# Substitutions in a nanobody directed at a ToxN/AbiQ family toxin

The target was a type III toxin-antitoxin system ToxN/AbiQ family toxin from Fusobacteriales.

Target sequence: MKLYEVDESYINYLKLFDNRVLNYSGENYTKTRKYIGVLLKVNNCDYLAPLSSPNKKSDYTNGKIRKSNNFIIRIIDKQRNILLGTIKISNMIAIFDKTVIKYYDIHKETDEGYKKLILKELRFIYANKEKIKKTAIKLYNQKIHNMSMDYIKHTIDFLLLEEKAKLYKK

Starting nanobody sequence: DVQLQESGGGLVQAGGSLRLSCAASGSVSSIEVMGWWRQAPGKEREFVARIKRDGSILLADSVKGRFTISIDSAENTLALQMNRLKPEDTAVYYCFAFKNQFYWGQGTQVTVSS

Here is the predicted structure of the unmutated complex.
């Protein structure tokens, strides 16, 4: 699995149709995570599952890191028991036109702190690629079958956005 | 197929308000999304706000708390209420509609003087 950046105009286009598409980025000063994600195959469609920074409110319960589940994979440094980031499966987006993504080359990253973080996350992603793929396929199938779990309400409308993604012109 | 006519632009002092309107005509029954983009001189177009047929609203972060978007579905008229205007809001404002493709209005100039 490799990491890719996504064109801001594509993100903004998809957001026209579904509010659950994550923002490209805010106006942040120095430590904003770039909009990058893991490229996955889900039922013959390419999907990009975004990486996100830890959130003190949503990723923790009583100071403890919450477990990964059907819609989010938590990237944990087990030796230090710290949360490095998350893979937001519920917010994954369809990629039909590969020109909207660009390979993220870690060796060209100039922010040494961010580079160190991403290298740790890449090791986790590599070790867990089958779990990530299975989670994505399962959630996709649950969403398209309109299952009643509460997290399905907060999951991107995959079929709608596949339709809209095919209409996108750069 | 869809025709869009903007109105309500003009010159206003910083801190002031303007209300833009966009009337849609033609094949309007299947419009999925309506909204506003803006373009300042020498800059790329910037998303401002949109509303979906189901009433779902999205606003750009730069205008949240200051701008309000609404639609009169009986008249197919989109409105953008712009409050506490800043010089940075100076731009041509374009109404858009999406129905399998984008449709754009001619644009209306908004100028905010300091």
């Amino acid at each position: 699995m490799k990491l890719y950046e996504v064109d801001e105009s594509y993100i903004n286009y998809l957001k026209l149709f579904d509010n659950r598409v994550l923002n490209y980025s805010g106006e942040n000063y120095t430590k904003t995570r770039k909009y990058i994600g893991v490229l996955l195959k889900v039922n013959n469609c390419d999907y990009l599952a975004p990486l996100s920074s830890p959130n003190k409110k949503s990723d923790y319960t009583n100071g403890k890191i919450r477990k990964s589940n059907n819609f989010i994979i938590r990237i944990i440094d087990k030796q230090r028991n710290i949360l490095l980031g998350t893979i937001k499966i519920s917010n994954m987006i369809a990629i039909f036109d590969k020109t909207v993504i660009k390979y993220y080359d870690i060796h060209k990253e100039t922010d040494e702190g961010y580079k160190k973080l991403i290298l740790k996350e890449l090791r986790f992603i590599y070790a867990n690629k089958e779990k990530i793929k299975k989670t994505a396929i399962k959630l996709y199938n649950q969403k398209i079958h309109n299952m009643s779990m509460d997290y399905i309400k907060h999951t991107i409308d995959f079929l709608l956005l596949e339709e809209k993604a095919k209409l996108y012109k750069k | 197929d869809v025709q869009l006519q903007e109105s309500g632009g003009g010159l206003v002092q910083a801190g002031g308000s303007l209300r833009l309107s966009c009337a849609a005509s033609g094949s309007v029954s299947s419009i999925e999304v309506m909204g506003w983009w803006r373009q300042a001189p020498g800059k790329e177009r910037e998303f401002v706000a949109r509303i979906k047929r189901d009433g779902s609203i999205l606003l750009a972060d730069s205008v949240k708390g200051r701008f309000t978007i609404s639609i009169d579905s009986a008249e197919n008229t989109l409105a953008l209420q712009m409050n506490r205007l800043k010089p940075e809001d100076t731009a041509v404002y374009y109404c858009f509609a999406f129905k399998n493709q984008f449709y754009w209005g001619q644009g209306t100039q908004v100028t905010v003087s300091s």

All structures and binding outcomes here were computed, and none was checked by experiment.

## 1. R50V

Applied to the starting design, our first template, R50V was predicted to disfavor binding. In the binder's CDR2, R50 had hydrogen-bonded to target N19 and to the backbone of target K15 and L16, while resting against L16. The variant could not be placed reliably and was dropped. Valine presumably still took up room here while offering no polar contacts in return.

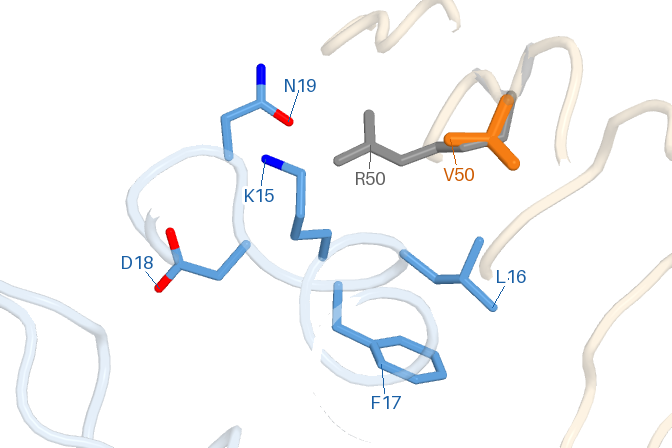
R50V overlaid on the template's pose, with the old side chain gray, the new one orange and target K15 to N19 blue. Dashes in these pictures mark polar contacts in a single prediction; some don't hold up in repeat predictions, and the text doesn't count them.

## 2. E32W

The E32W variant's modelled affinity was lower than the template's. E32, in CDR1, had formed a salt bridge with target K164. Tryptophan replaced that negative charge with a bulky neutral ring, and no convincing complex emerged. Either the lost charge or the added size could have been responsible.

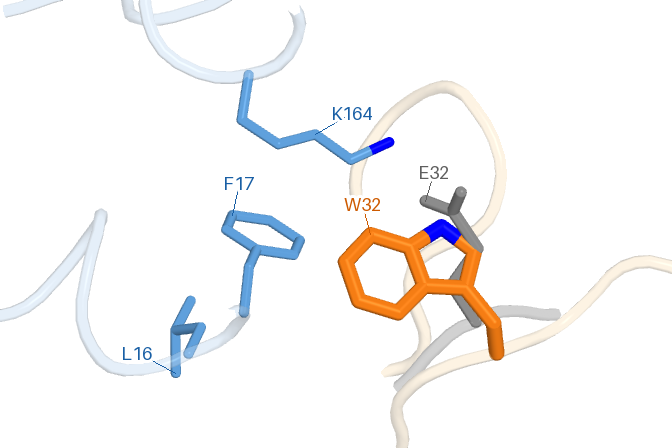
E32W overlaid on the template's pose, beside target L16, F17 and K164.

## 3. K52I

With K52I in place, the binder was expected to hold the target more loosely. This CDR2 lysine had lain against target F17 and hydrogen-bonded to its backbone. The variant's docking was uncertain, perhaps because isoleucine kept the hydrocarbon character of lysine but lacked its flexibility and polar tip.

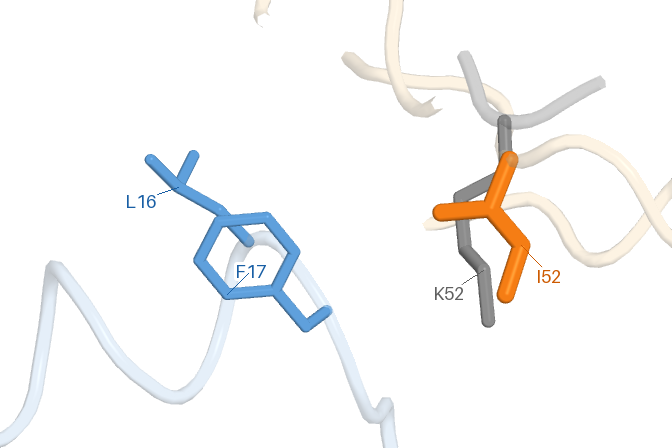
K52I with target L16 and F17.

## 4. I31F+V33I

Under I31F+V33I, computed affinity went down. Of these CDR1 residues, I31 had made no consistent target contact, whereas V33 had sat against target F17. Both substitutions added bulk, which may have disturbed the loop's fit, but the variant had no dependable pose and their effects could not be separated.

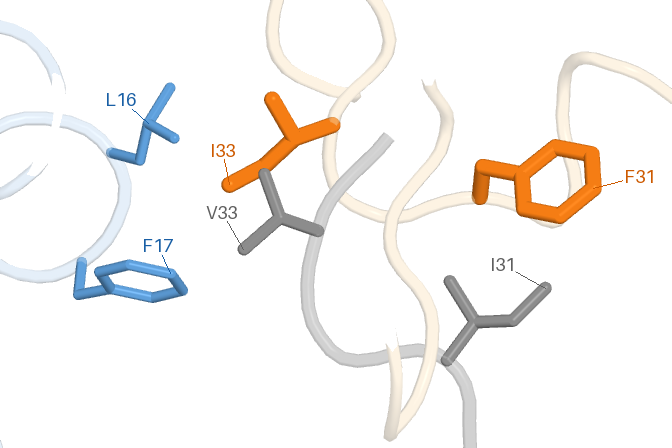
I31F+V33I with target L16 and F17.

## 5. R50L

For R50L, the predicted consequence was weaker binding. Leucine could not reproduce the arginine's hydrogen bonds to target N19 and the K15 and L16 backbone, and the complex was again poorly defined. As with valine, a branched hydrophobic side chain seemed a poor trade, even with target L16 close by.

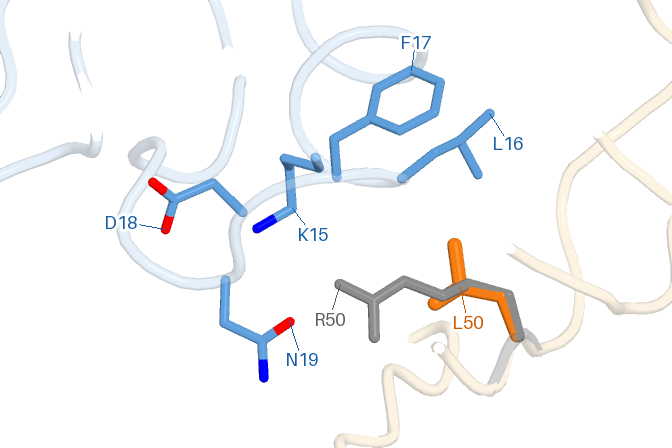
R50L superposed on the template's pose, with target K15 to N19.

## 6. F98I

According to the model, F98I probably impaired recognition of the target. The ring of F98, in CDR3, had leaned on target F17 and K164. Isoleucine gave no trustworthy arrangement, suggesting that a smaller, branched side chain could not span those residues as the flat ring had. The starting design remained the template.

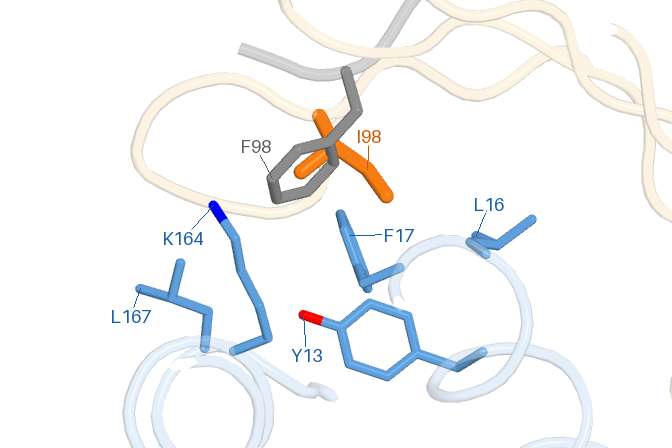
F98I among target Y13, L16, F17, K164 and L167.

## 7. S56D

Introduced into the template, S56D favored binding in the prediction. The CDR2 serine had only grazed target N19, whereas aspartate formed a hydrogen bond with it. A carboxylate reaches farther than a serine hydroxyl and readily accepts a bond from an asparagine amide, which plausibly explained the gain. This variant became the template.

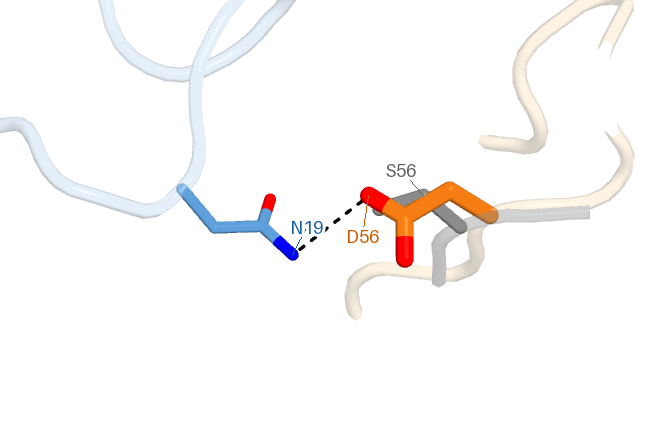
S56D beside target N19.

## 8. N100G+F102M

The N100G+F102M variant's computed affinity was about the same as the template's. In CDR3, position 100 brushed target L167 as either asparagine or glycine. M102 kept the phenylalanine's contact with target L16 but not with Y13. Elsewhere, binder W37 picked up target N12, while binder F98 lost target L167. These changes may have balanced out, and the pair was not kept.

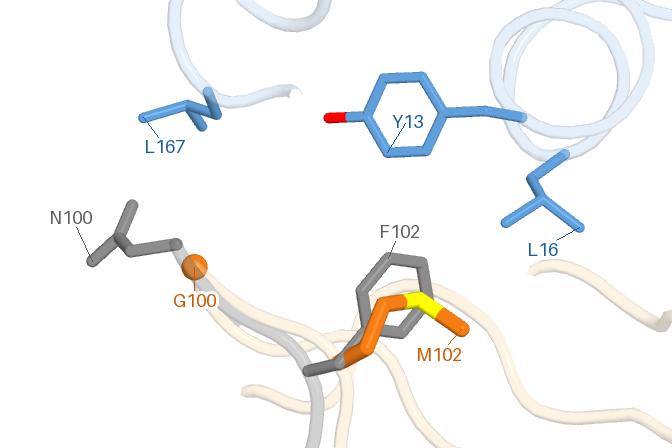
N100G+F102M with target Y13, L16 and L167.

## 9. E32L+F98V

Once E32L+F98V was introduced, the binder was predicted to bind far more loosely. E32 had paired with target K164, and F98 had covered target F17, K164 and L167. With both the charge and the ring removed, no clear binding mode remained. This echoed the single substitutions at these positions, though neither change could be blamed alone.

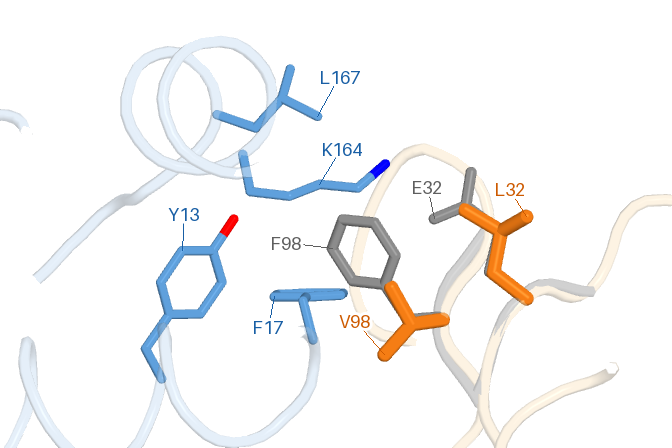
E32L+F98V overlaid on the template's pose, with target Y13, F17, K164 and L167.

## 10. K52W

Under K52W, modelled affinity fell sharply. The lysine had provided packing and a backbone hydrogen bond at target F17, and the variant found no reliable position on the target. Like isoleucine, the rigid indole was probably a poor stand-in for a slender, flexible chain ending in an amine.

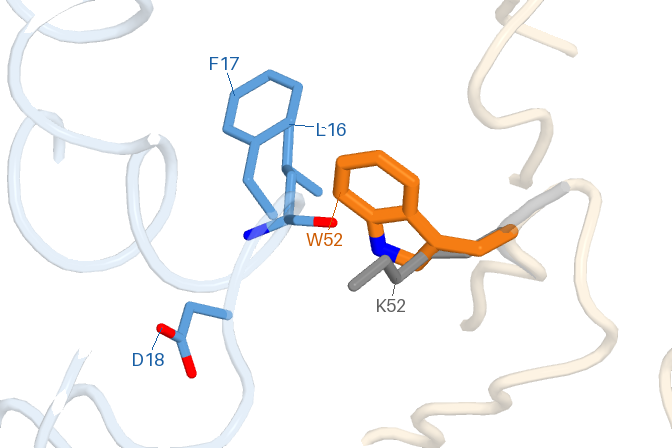
K52W superposed on the template's pose, near target L16, F17 and D18.

## 11. L58Y+N100D

In the case of L58Y+N100D, predicted binding became much worse. L58, in CDR2, had rested on target K15, while N100 had only skimmed target L167. The variant's placement was too uncertain to interpret. A larger ring at 58, a new negative charge at 100, or both could have done the damage.

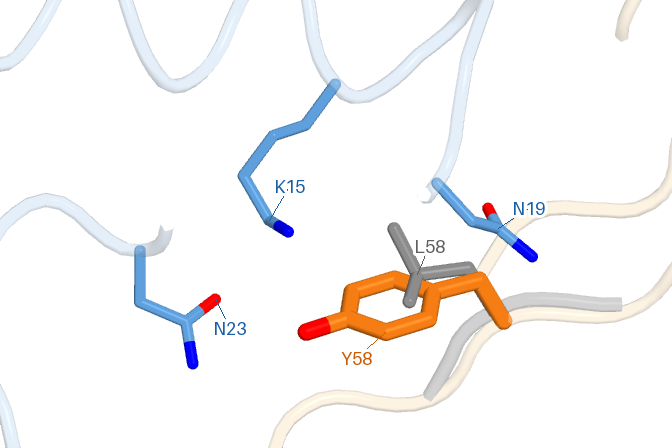
L58Y overlaid on the template's pose, with target K15, N19 and N23.

## 12. V33D

By the model's account, V33D probably impaired recognition severely. Valine had offered a nonpolar surface to target F17, and aspartate yielded no credible complex. Burying a carboxylate against a phenyl ring strips away its water without supplying a polar partner, a likely source of the penalty.

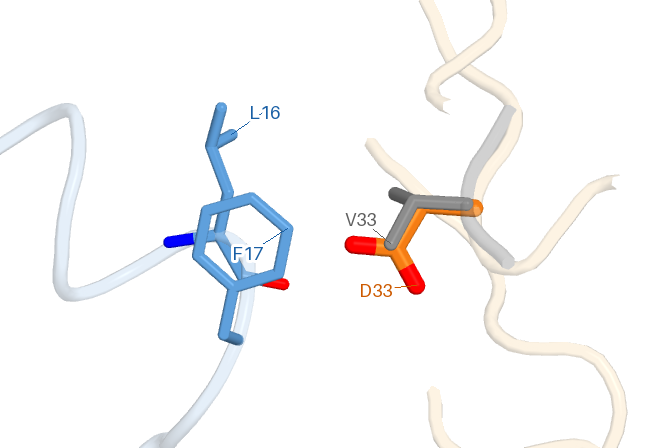
V33D superposed on the template's pose, beside target L16 and F17.

## 13. F96V

Applied to the template, F96V was computed to disfavor binding strongly. F96, in CDR3, had pressed against target L16. With valine the docking became ambiguous, possibly because the shorter side chain left a gap in the hydrophobic surface. The S56D design stayed as the template.

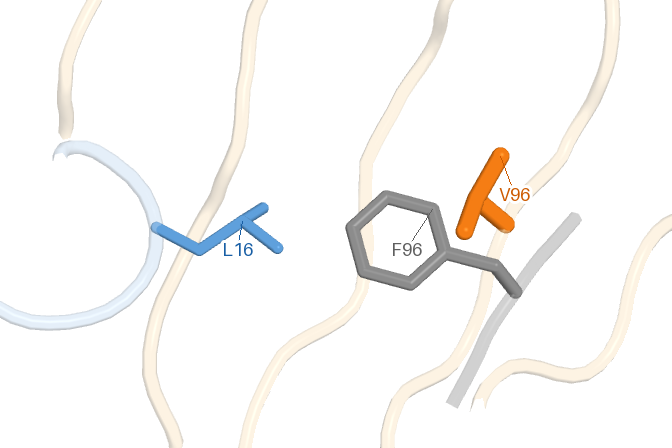
F96V beside target L16.

## 14. R50G

The R50G variant's predicted affinity was far higher than the template's. Glycine gave up the arginine's hydrogen bonds and scarcely reached target L16, but the binder shifted into a different pose. Its framework W37 now met target S9 and Y168, and its V33 moved from target F17 to L16. The salt bridge from binder E32 to target K164 disappeared, as did the bond from binder K52 to the target's F17 backbone.

Removing the side chain altogether probably made room for a better seating, one that valine and leucine would still have obstructed, although those had been tried without S56D. R50G was carried forward.

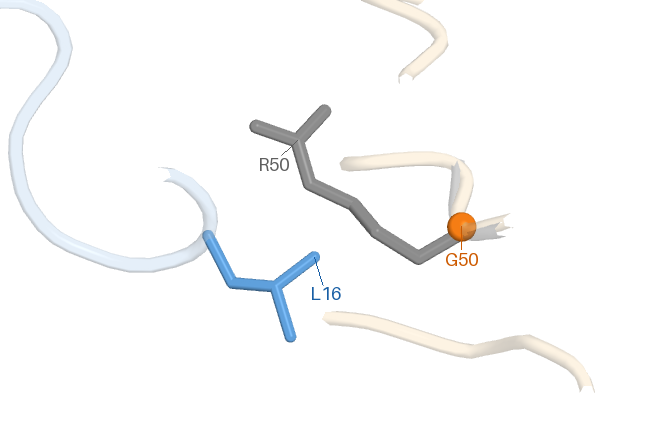
R50G beside target L16, with the old binder superposed on the new pose.

## 15. L58F

With L58F, the binder was expected to grip the target much more loosely. Phenylalanine touched target K15 and L16 just as leucine had, but binder K52 lost the hydrogen bond it had made to the target's K15 backbone in the shifted pose. The ring may have crowded this region, although the contacts hardly explained so large a drop. Leucine was retained.

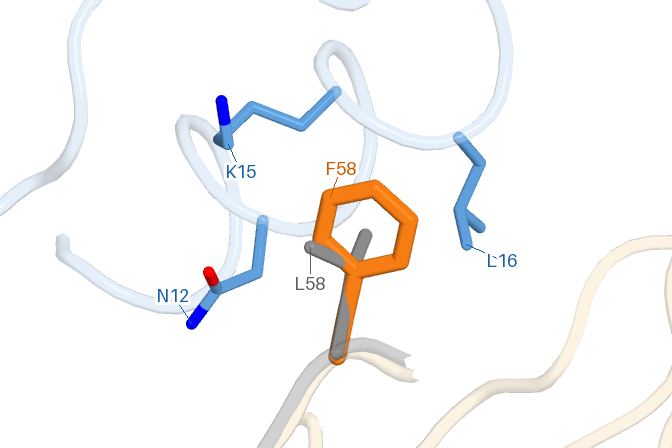
L58F with target N12, K15 and L16.

## 16. G50R+F102L

Under G50R+F102L, computed affinity dropped steeply. Arginine regained its bonds to the backbone of target K15 and L16, and the pose shifted again. Binder E32 recovered target K164, binder V33 returned from target L16 to F17, and binder W37 exchanged target S9 and Y168 for N12. L102 only brushed target Y13 and L16, where phenylalanine had lain against Y13 and F17.

The return of the earlier contacts suggested that arginine imposed the older seating, but F102L could have shared the cost. The template was unchanged.

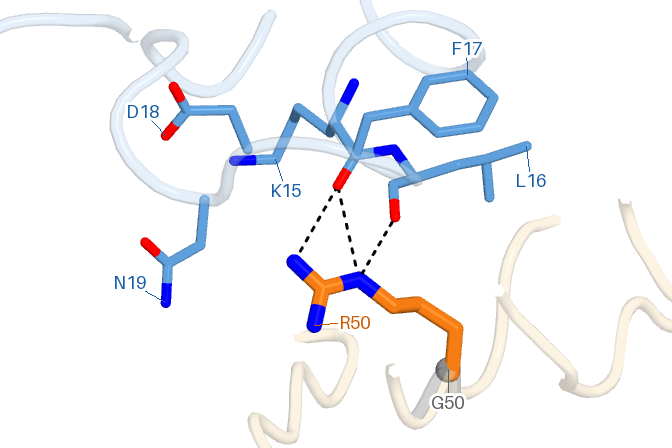
G50R with target K15 to N19, the old binder overlaid on the new pose.

## 17. I31L+F102M

For I31L+F102M, the predicted consequence was improved binding. Position 31 made no persistent target contact before or after. M102 kept target Y13 and traded F17 for Y168 and K169. Binder E32 and V33 both came against target F17, and E32 regained its salt bridge to target K164, although binder K52 lost its bond to the target's K15 backbone.

Flexible methionine may have suited this pose better than the one in variant 8, but an indirect effect of I31L on CDR1 could not be excluded. Both substitutions were kept.

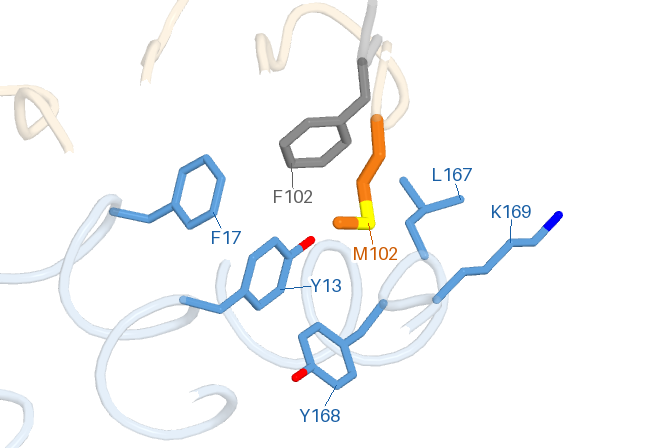
F102M among target Y13, F17, L167, Y168 and K169.

## The final design and the target's preferences

The best design was I31L+R50G+S56D+F102M, with a confidently modelled interface and far better predicted binding than the start.

Final sequence: DVQLQESGGGLVQAGGSLRLSCAASGSVSSLEVMGWWRQAPGKEREFVAGIKRDGDILLADSVKGRFTISIDSAENTLALQMNRLKPEDTAVYYCFAFKNQMYWGQGTQVTVSS

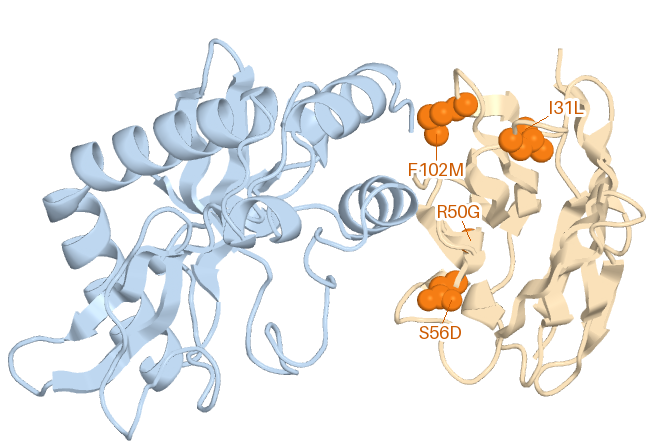
The final complex, with the target pale blue, the binder pale orange and side chains that differ from the start as orange spheres.

The predictions favored a hydrophobic surface over the target's helical Y13, L16 and F17. On the binder, that meant nonpolar V33, aliphatic L58 and aromatic F96 and F98, supported by the framework rings W37 and F47, which were never varied. M102 extended this surface to target Y168 and K169. The clearest gain came from glycine at binder position 50, apparently because space there was worth more than arginine's hydrogen bonds.

Polar contacts completed the modelled interface: binder E32 and E44 paired with target K164 and K170, respectively, binder K52 and D54 bonded to target N19, and the backbone of binder R53 bonded to that of target L16. Aspartate at 56 was favored in the earlier pose, though it was not among the final contacts.

The predictions argued against valine or leucine at binder position 50, a negative charge at 33, tryptophan at 32, hydrophobic replacements for K52, an aromatic ring at 58, and smaller branched side chains in place of F96 or F98.